The target is a DUF4384 domain-containing protein from Azospirillum.

Target sequence: MPDLSALRTALTEFHCAELEVAVGKDQRIAISGLTAGDTDPDSLALLAQDFLTGQRAAVEIERVSPALCEPLTLIGPFRASNAGSAASLSIRFKEAAGTSFVDGQDLMFDIVAPDFPAHLQVDYFTSDGDVIHLLPNPLEISGRVESGAVRRLGERGAGGRFWSVGPPYGHELIVVVASPAPLFAAPRPEAEAVASYLPALKQALDSAAPATVATARFLKTRAP

Starting minibinder: DRKNRRLVTYVEPLEEFYDPKDGKYKKLYRAKYSYRDKKDGELKFRDFYVYEDEDGKREVVDE

Co-folded model of the target and the binder:
């Protein structure tokens, strides 16, 4: 039996990537995902052979805008802390194929809180080097969640902010940071350039409590 | 400009009314989208208005 847990852990170390391992009906191991960095499919195949005792893995990687790598790099240590947690912070879309959104579709998703009372910062990074802050927002000024709670964002009629996807289409990134205290004392602008935001985020993360964790998910937007 | 409506934000509902020609209730929303102004490189917002019918069909209104 190949050790998929060790392989999955090794895959989390790839720069600016979201990679997953699956076992197909023919018992073949497949590695698939997205990279905003320079992840090389041949290097992945070689790595997989080392973990799978020589068994070949099929590799299918899609490249996305390098602009999405900057936020991933910054939160890297916090993603690593999250991966080591027994009750990790996660982002869940409603559909199994739900990381793909068609123009005009509502952007709705769940955040599963870590195993401590936390404040969430939820950011939508575009391939054009912008960030749109989904939480906190003017209608939902608190990102607070109880330990292990599920917080839904983007639900119509729930009294909060909601969004629909639109052009330009392509891959985008949702980043969630969960920290014992809010990352920012004052509200951020609702949207800003990543170049303006990341220094502020870095400063906040440098001062963040040790329990702080982060996670991220790529999503795709498409024309109708 | 429909090419620059990334992640449309629905800011607030303004009204709900019955349209007798369609036989449906409709909601009017103030919405906004962000864009990067080429002149100064700053990220900016533009408000617009949109009707949504009972089926979720949306139609942009003149601003």
């Amino acid at each position: 039996m190949p050790d998929l847990s060790a392989l999955r852990t090794a895959l989390t170390e790839f720069h600016c990537a979201e990679l997953e391992v699956a076992v197909g009906k023919d018992q073949r191991i497949a590695i698939s995902g997205l990279t905003a960095g320079d992840t090389d499919p041949d290097s992945l195949a070689l790595l997989a052979q080392d973990f799978l005792t020589g068994q070949r893995a099929a590799v299918e990687i899609e490249r996305v805008s390098p602009a999405l790598c900057e936020p991933l790099t910054l939160i890297g240590p916090f993603r690593a802390s999250n991966a080591g947690s027994a009750a990790s912070l996660s982002i869940r879309f409603k559909e199994a194929a739900g990381t793909s959104f068609v123009d005009g579709q509502d952007l709705m998703f769940d955040i599963v809180a870590p195993d401590f009372p936390a404040h969430l910062q939820v950011d939508y990074f575009t391939s054009d080097g912008d960030v749109i802050h989904l939480l906190p927002n003017p209608l939902e000024i608190s990102g607070r969640v109880e330990s292990g709670a599920v917080r839904r964002l983007g639900e119509r009629g729930a009294g909060g902010r909601f969004w629909s996807v639109g052009p330009p289409y392509g891959h985008e990134l949702i980043v969630v940071v969960a920290s014992p205290a809010p990352l920012f004392a004052a509200p951020r602008p609702e949207a800003e350039a990543v170049a303006s935001y990341l220094p502020a985020l870095k400063q906040a993360l440098d001062s963040a409590a040790p329990a702080t964790v982060a996670t991220a998910r790529f999503l795709k937007t498409r024309a109708p | 400009d429909r090419k620059n409506r990334r992640l449309v934000t629905y800011v607030e509902p303004l009204e709900e009314f019955y349209d007798p020609k369609d036989g449906k209730y409709k909601k009017l929303y103030r919405a906004k989208y962000s864009y990067r102004d080429k002149k100064d490189g700053e990220l900016k917002f533009r408000d617009f208005y949109v009707y949504e019918d009972e089926d979720g069909k949306r139609e942009v209104v003149d601003e």

All structures and binding effects described here came from computation, and none was measured.

T9H, in the binder's first strand, was predicted to stabilize the complex. Threonine had rested against target R161 and W163. Histidine gave up R161 but kept the W163 contact and added a hydrogen bond to it, as suits a flat, polar ring. Nearby, binder R6 gained a backbone hydrogen bond to target G166, while binder L7 and V11 reached target V165 and L139, suggesting that the whole segment sat more snugly. This mutant became the template, the best design so far and the basis for further changes.

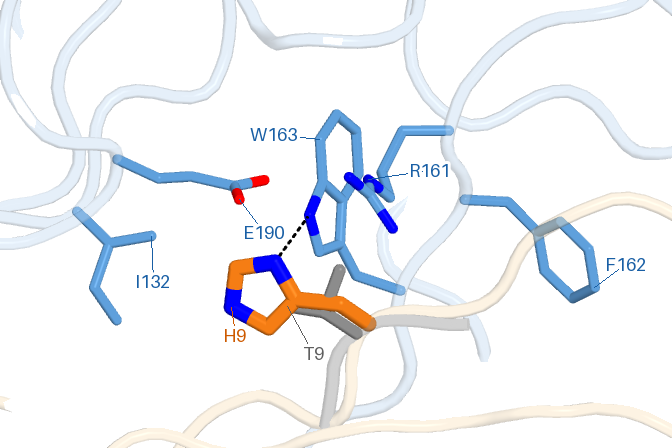
T9H beside target R161, W163 and E190, with the old side chain gray, the new one orange and the target's residues blue. Only one of the repeated predictions is pictured each time, with dashes for its possible hydrogen bonds; some don't hold up in repeat predictions, and the text doesn't count them.

Y10R was predicted to be strongly deleterious. The tyrosine had paired its backbone with target F162, lain against F162, W163 and S164, and hydrogen-bonded to S164. With arginine, no reliable binding arrangement emerged. A flexible, charged chain was probably a poor substitute for a ring on this partly aromatic surface, and the template stayed unchanged.

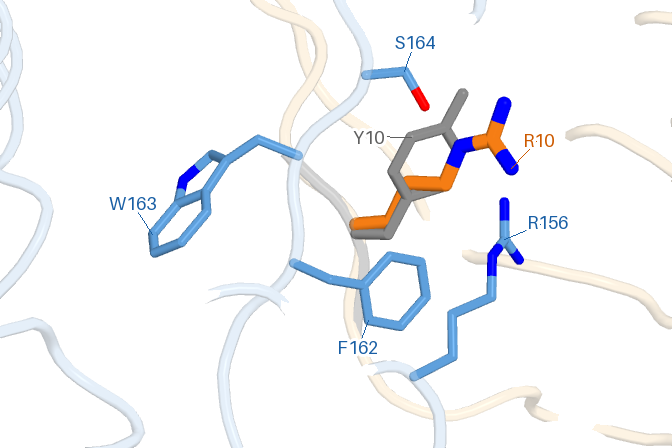
Y10R with target R156, F162, W163 and S164.

H9I with K32R was predicted to be neutral. Isoleucine touched target R161 and W163 but could not make histidine's hydrogen bond. In the binder's third strand, arginine kept lysine's salt bridge to target E190 and no longer crowded the positive R161. Binder V11 and E12 lost contacts with the target's loops. Gains and losses may have cancelled, and the pair was not kept.

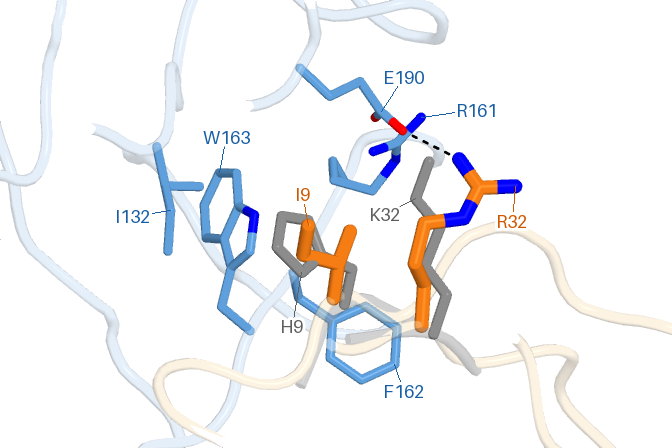
H9I and K32R near target R161, W163 and E190.

The mutant combining R2K, N4H, Y10V and Y29A was expected to be a much weaker binder, and was dropped. It could not be placed on the target with confidence. Binder R2 and N4 had only grazed the target around P167, whereas Y10 and Y29 both leaned on target F162, with Y29 also hydrogen-bonding to R156. Removing both rings from F162 was the likelier cause, though the changes were not separated.

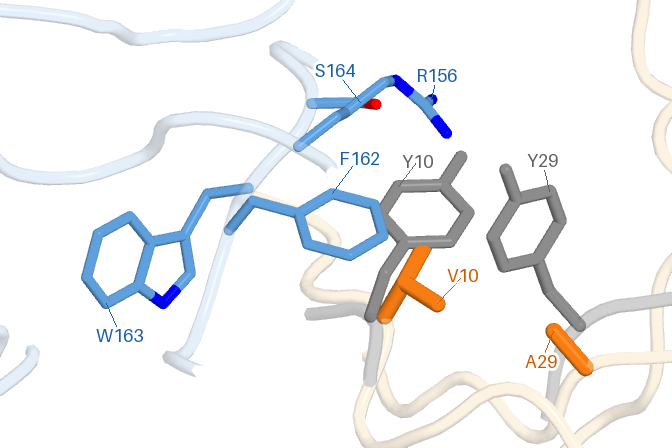
Y10V and Y29A with target R156, F162, W163 and S164.

Y10Q was predicted to destabilize the complex severely, leaving no dependable model of it. Glutamine can hydrogen-bond and carries no charge, but it lacks the broad face that tyrosine laid against target F162 and W163. Polarity alone was apparently not enough, so tyrosine stayed.

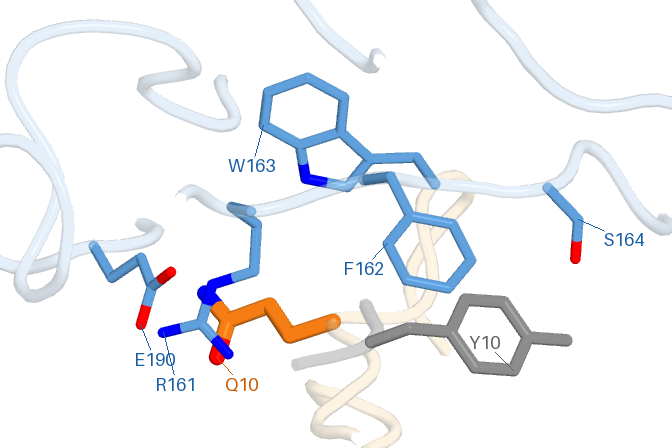
Y10Q, overlaid on the template's pose, near target F162, W163 and S164.

Together, R6H, L7R, L43F and F45Y were predicted to be highly deleterious, and none was retained. Binder R6 had formed salt bridges with target D128 and E172, which a shorter, mostly uncharged histidine would struggle to keep. Binder L7 had nestled among target L107, Y124, I132, W163 and V165, an unfriendly place for a charge. In the fourth strand, L43 and F45 had covered the area around target A191. No trustworthy complex was obtained, so the damage could not be apportioned.

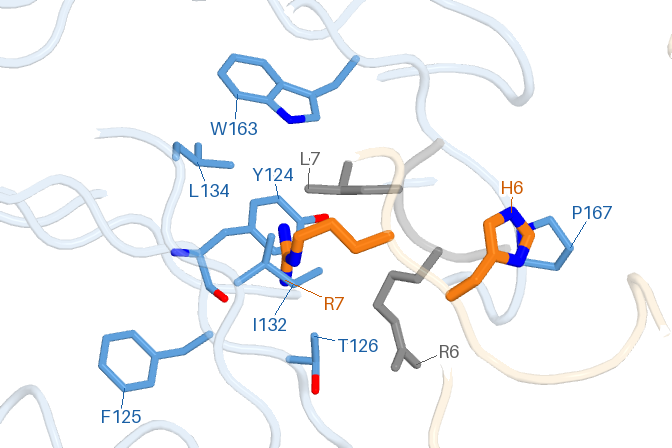
R6H and L7R, overlaid on the template's pose, among target Y124, T126, I132, W163 and P167.

Y10I plus E12W was expected to give a far weaker binder, and the template stood. Besides removing the ring from target F162, it put a bulky indole where the binder's loop glutamate had hydrogen-bonded to the backbone of target G157 and G159. The binding mode became uncertain, and either change could have been responsible.

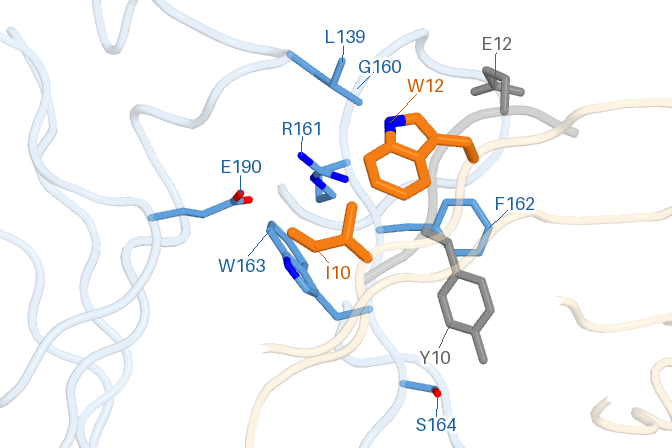
Y10I and E12W, overlaid on the template's pose, near target G160, R161, F162 and W163.

R5W, L7D, Y10V and V11L were together predicted to destabilize the complex greatly, and were discarded. Binder R5 had bonded to target P167 through its backbone, and V11 had touched target L139. The mutant's position was too uncertain to read new contacts, but aspartate in leucine's hydrophobic pocket and the loss of the Y10 ring were both plausible causes.

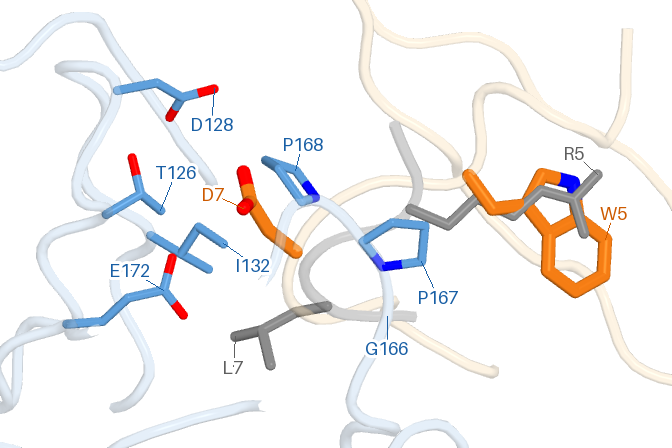
L7D and R5W with target T126, I132, G166 and P167.

Y10I on its own was predicted to be very deleterious, again without a credible complex, and was rejected. Isoleucine is hydrophobic, favors strands and could in principle keep the backbone pairing with target F162. Taken with arginine and glutamine, it suggested that the site depended on tyrosine's aromatic shape, perhaps helped by its hydroxyl. This change was also enough to account for the result with E12W, leaving the tryptophan's own effect unknown.

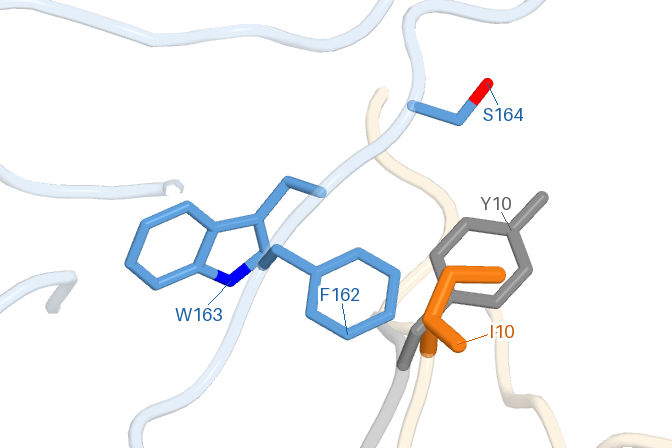
Y10I against target F162, W163 and S164.

R58E, in the binder's fifth strand, was predicted to be neutral. Arginine had formed a salt bridge with target D106 and a hydrogen bond to the G104 backbone, but sat close to the positive R156. Glutamate traded these for a salt bridge with R156, while binder Y10 lost its hold on target S164 and binder R6 its packing against target E172. With both charges nearby on the target, either sign seemed able to find a partner. The template kept arginine.

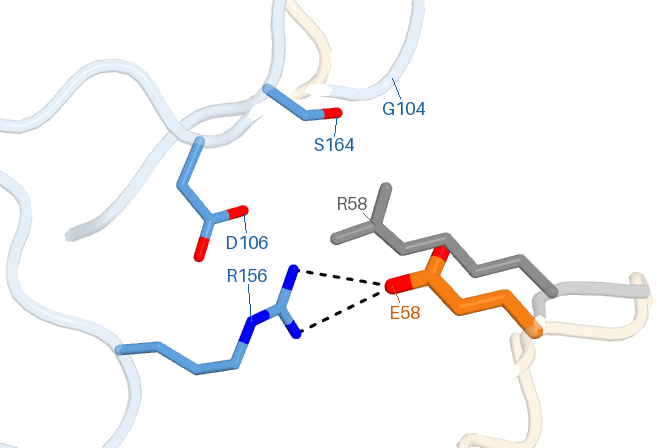
R58E among target G104, D106, R156 and S164.

The N4Y and R36Q mutant was expected to be a much weaker binder and was set aside, with no well-defined placement on the target. Binder N4 had only brushed target P167 and P168, while R36, in the third strand, had made a salt bridge with target D130. Losing that charge pair may have mattered, as may the added bulk at position 4, but neither change was tested alone.

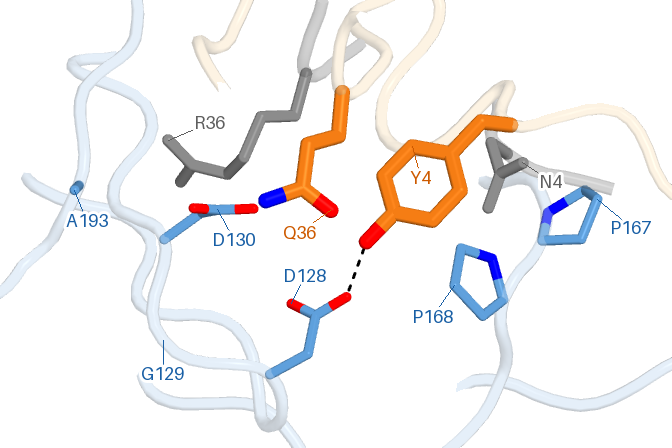
N4Y and R36Q with target D130, P167 and P168.

K32R with S34Y was predicted to be beneficial. The third-strand serine had hardly reached the target, whereas tyrosine lay across target E190 and A191 and hydrogen-bonded to E190. Binder H9 also gained a hydrogen bond to E190 and a contact with target R161. In exchange, binder F45 left E190 and A191, and binder Y10 no longer rested on target S164. R32 lacked lysine's salt bridge to E190 in this model and remained near R161. The tyrosine therefore looked like the more useful change, although it was never isolated. Both entered the template.

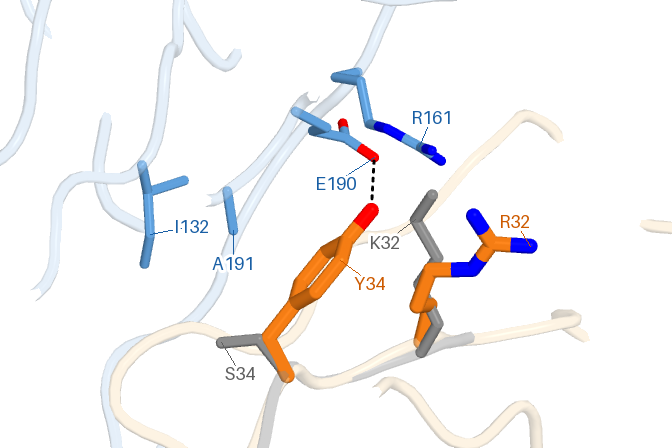
K32R and S34Y beside target I132, R161, E190 and A191.

L7P was predicted to destabilize the complex and was not adopted. Proline still touched target Y124 and W163 but lost leucine's contacts with L107, I132 and V165. Binder R6 also lost its backbone bond to target G166, and binder H9 its hydrogen bonds to target W163 and E190. Proline probably both underfilled the pocket and distorted the first strand.

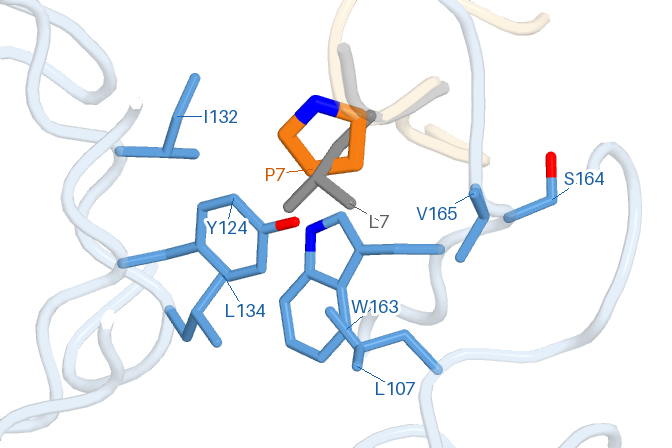
L7P among target L107, Y124, I132, W163 and V165.

Combining K3N, R5Y, L7V and H9K was predicted to be severely deleterious, so the template was unchanged. Binder K3 had made little contact, but R5 in this template had a salt bridge with target D103 that tyrosine could not replace. Valine offered less to fill the pocket, and lysine put a positive charge where histidine had met target R161 and W163. These remained possible explanations only, since no convincing bound structure was found.

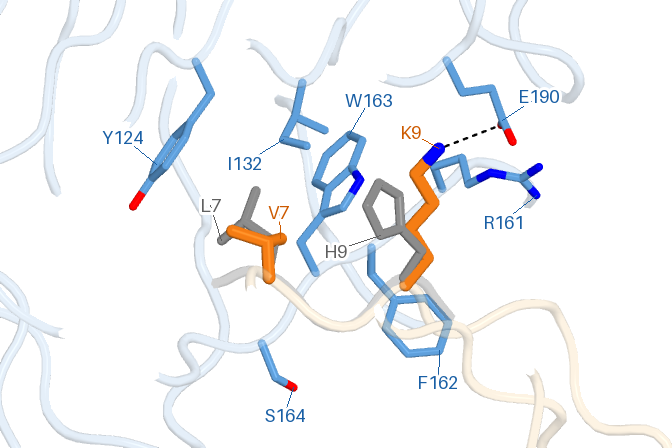
L7V and H9K near target Y124, I132, R161, W163 and E190.

The mutant carrying E12P, P20E, Y49L and D62N was expected to be a stronger binder. Only position 12 had steady contact with the target. Glutamate there had hydrogen-bonded to the backbone of target G157, A158 and G159, whereas proline sat against G159 and G160. Binder H9 swapped its hydrogen bond from target W163 to R161 and stopped packing on E190, and binder Y10 lost contact with W163. These contacts did not clearly explain the gain. Proline may have stiffened the binder's loop, or the other changes may have helped its fold. All four joined the template.

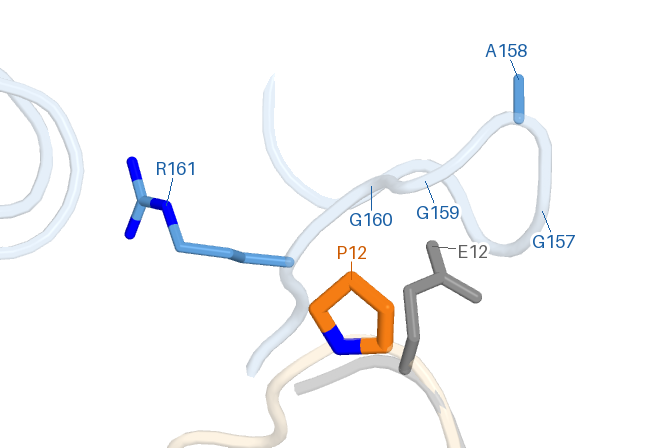
E12P beside the target loop from G157 to R161.

V11I, Y29F, E52Q and R58K were jointly predicted to destabilize the complex greatly, despite their conservative look. Phenylalanine stayed on target F162 but lost the hydrogen bond to R156. In the fourth strand, glutamine reduced the salt bridge with R156 to a hydrogen bond and packing. Lysine lost arginine's links to target G104 and D106 yet remained near R156, with no compensating salt bridge such as R58E had made. Isoleucine did gain contact with target L139. The weakened polar network around R156 was a reasonable suspect, though no single change could be blamed, and none was kept.

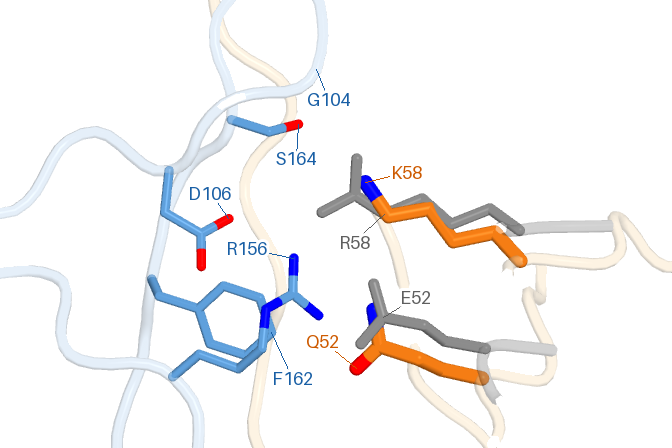
R58K and E52Q with target G104, D106 and R156.

The best design overall carried T9H, E12P, P20E, K32R, S34Y, Y49L and D62N. It was expected to be a much stronger binder than the starting design, and its interface was modelled with confidence.

Final sequence: DRKNRRLVHYVPPLEEFYDEKDGKYKKLYRARYYYRDKKDGELKFRDFLVYEDEDGKREVVNE

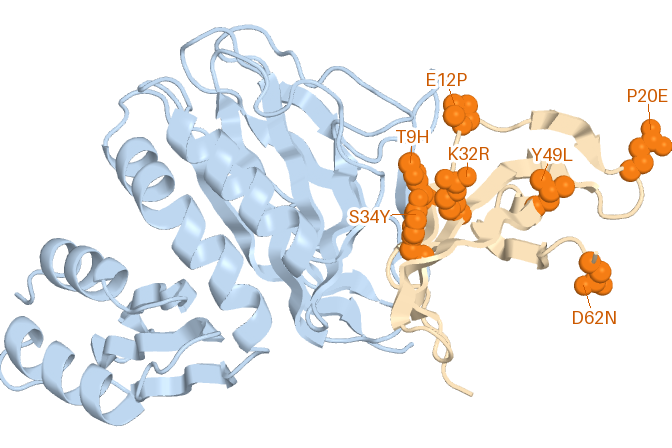
The whole final complex, with the target pale blue, the binder pale orange and side chains that differ from the start as orange spheres.

For this target, the predictions favored a binder strand and its preceding loop running along target F162 to P167, with backbone hydrogen bonds from binder positions 5, 6, 8 and 10. The clearest side-chain preference was tyrosine at 10, against target F162, where arginine, glutamine and isoleucine were each strongly disfavored. Position 7 suited leucine, filling the pocket of target L107, Y124, I132, W163 and V165. Histidine was preferred to threonine at 9, beside target R161 and W163, although isoleucine was tolerated there alongside K32R.

Around that core, with support only from combined changes, the models favored tyrosine at 34 over target E190 and A191 and proline at 12 against the glycine-rich loop. They also kept arginines at 6, 32 and 36 facing target D128/E172, E190 and D130, respectively, leucine at 43 near target A191, and binder Y29 and E52 engaging target R156. Position 58 accepted either arginine or glutamate. The predictions argued against losing the ring at 10 or putting proline at 7 and, less directly, against placing a charge in the hydrophobic pocket or weakening several polar contacts around target R156 at once.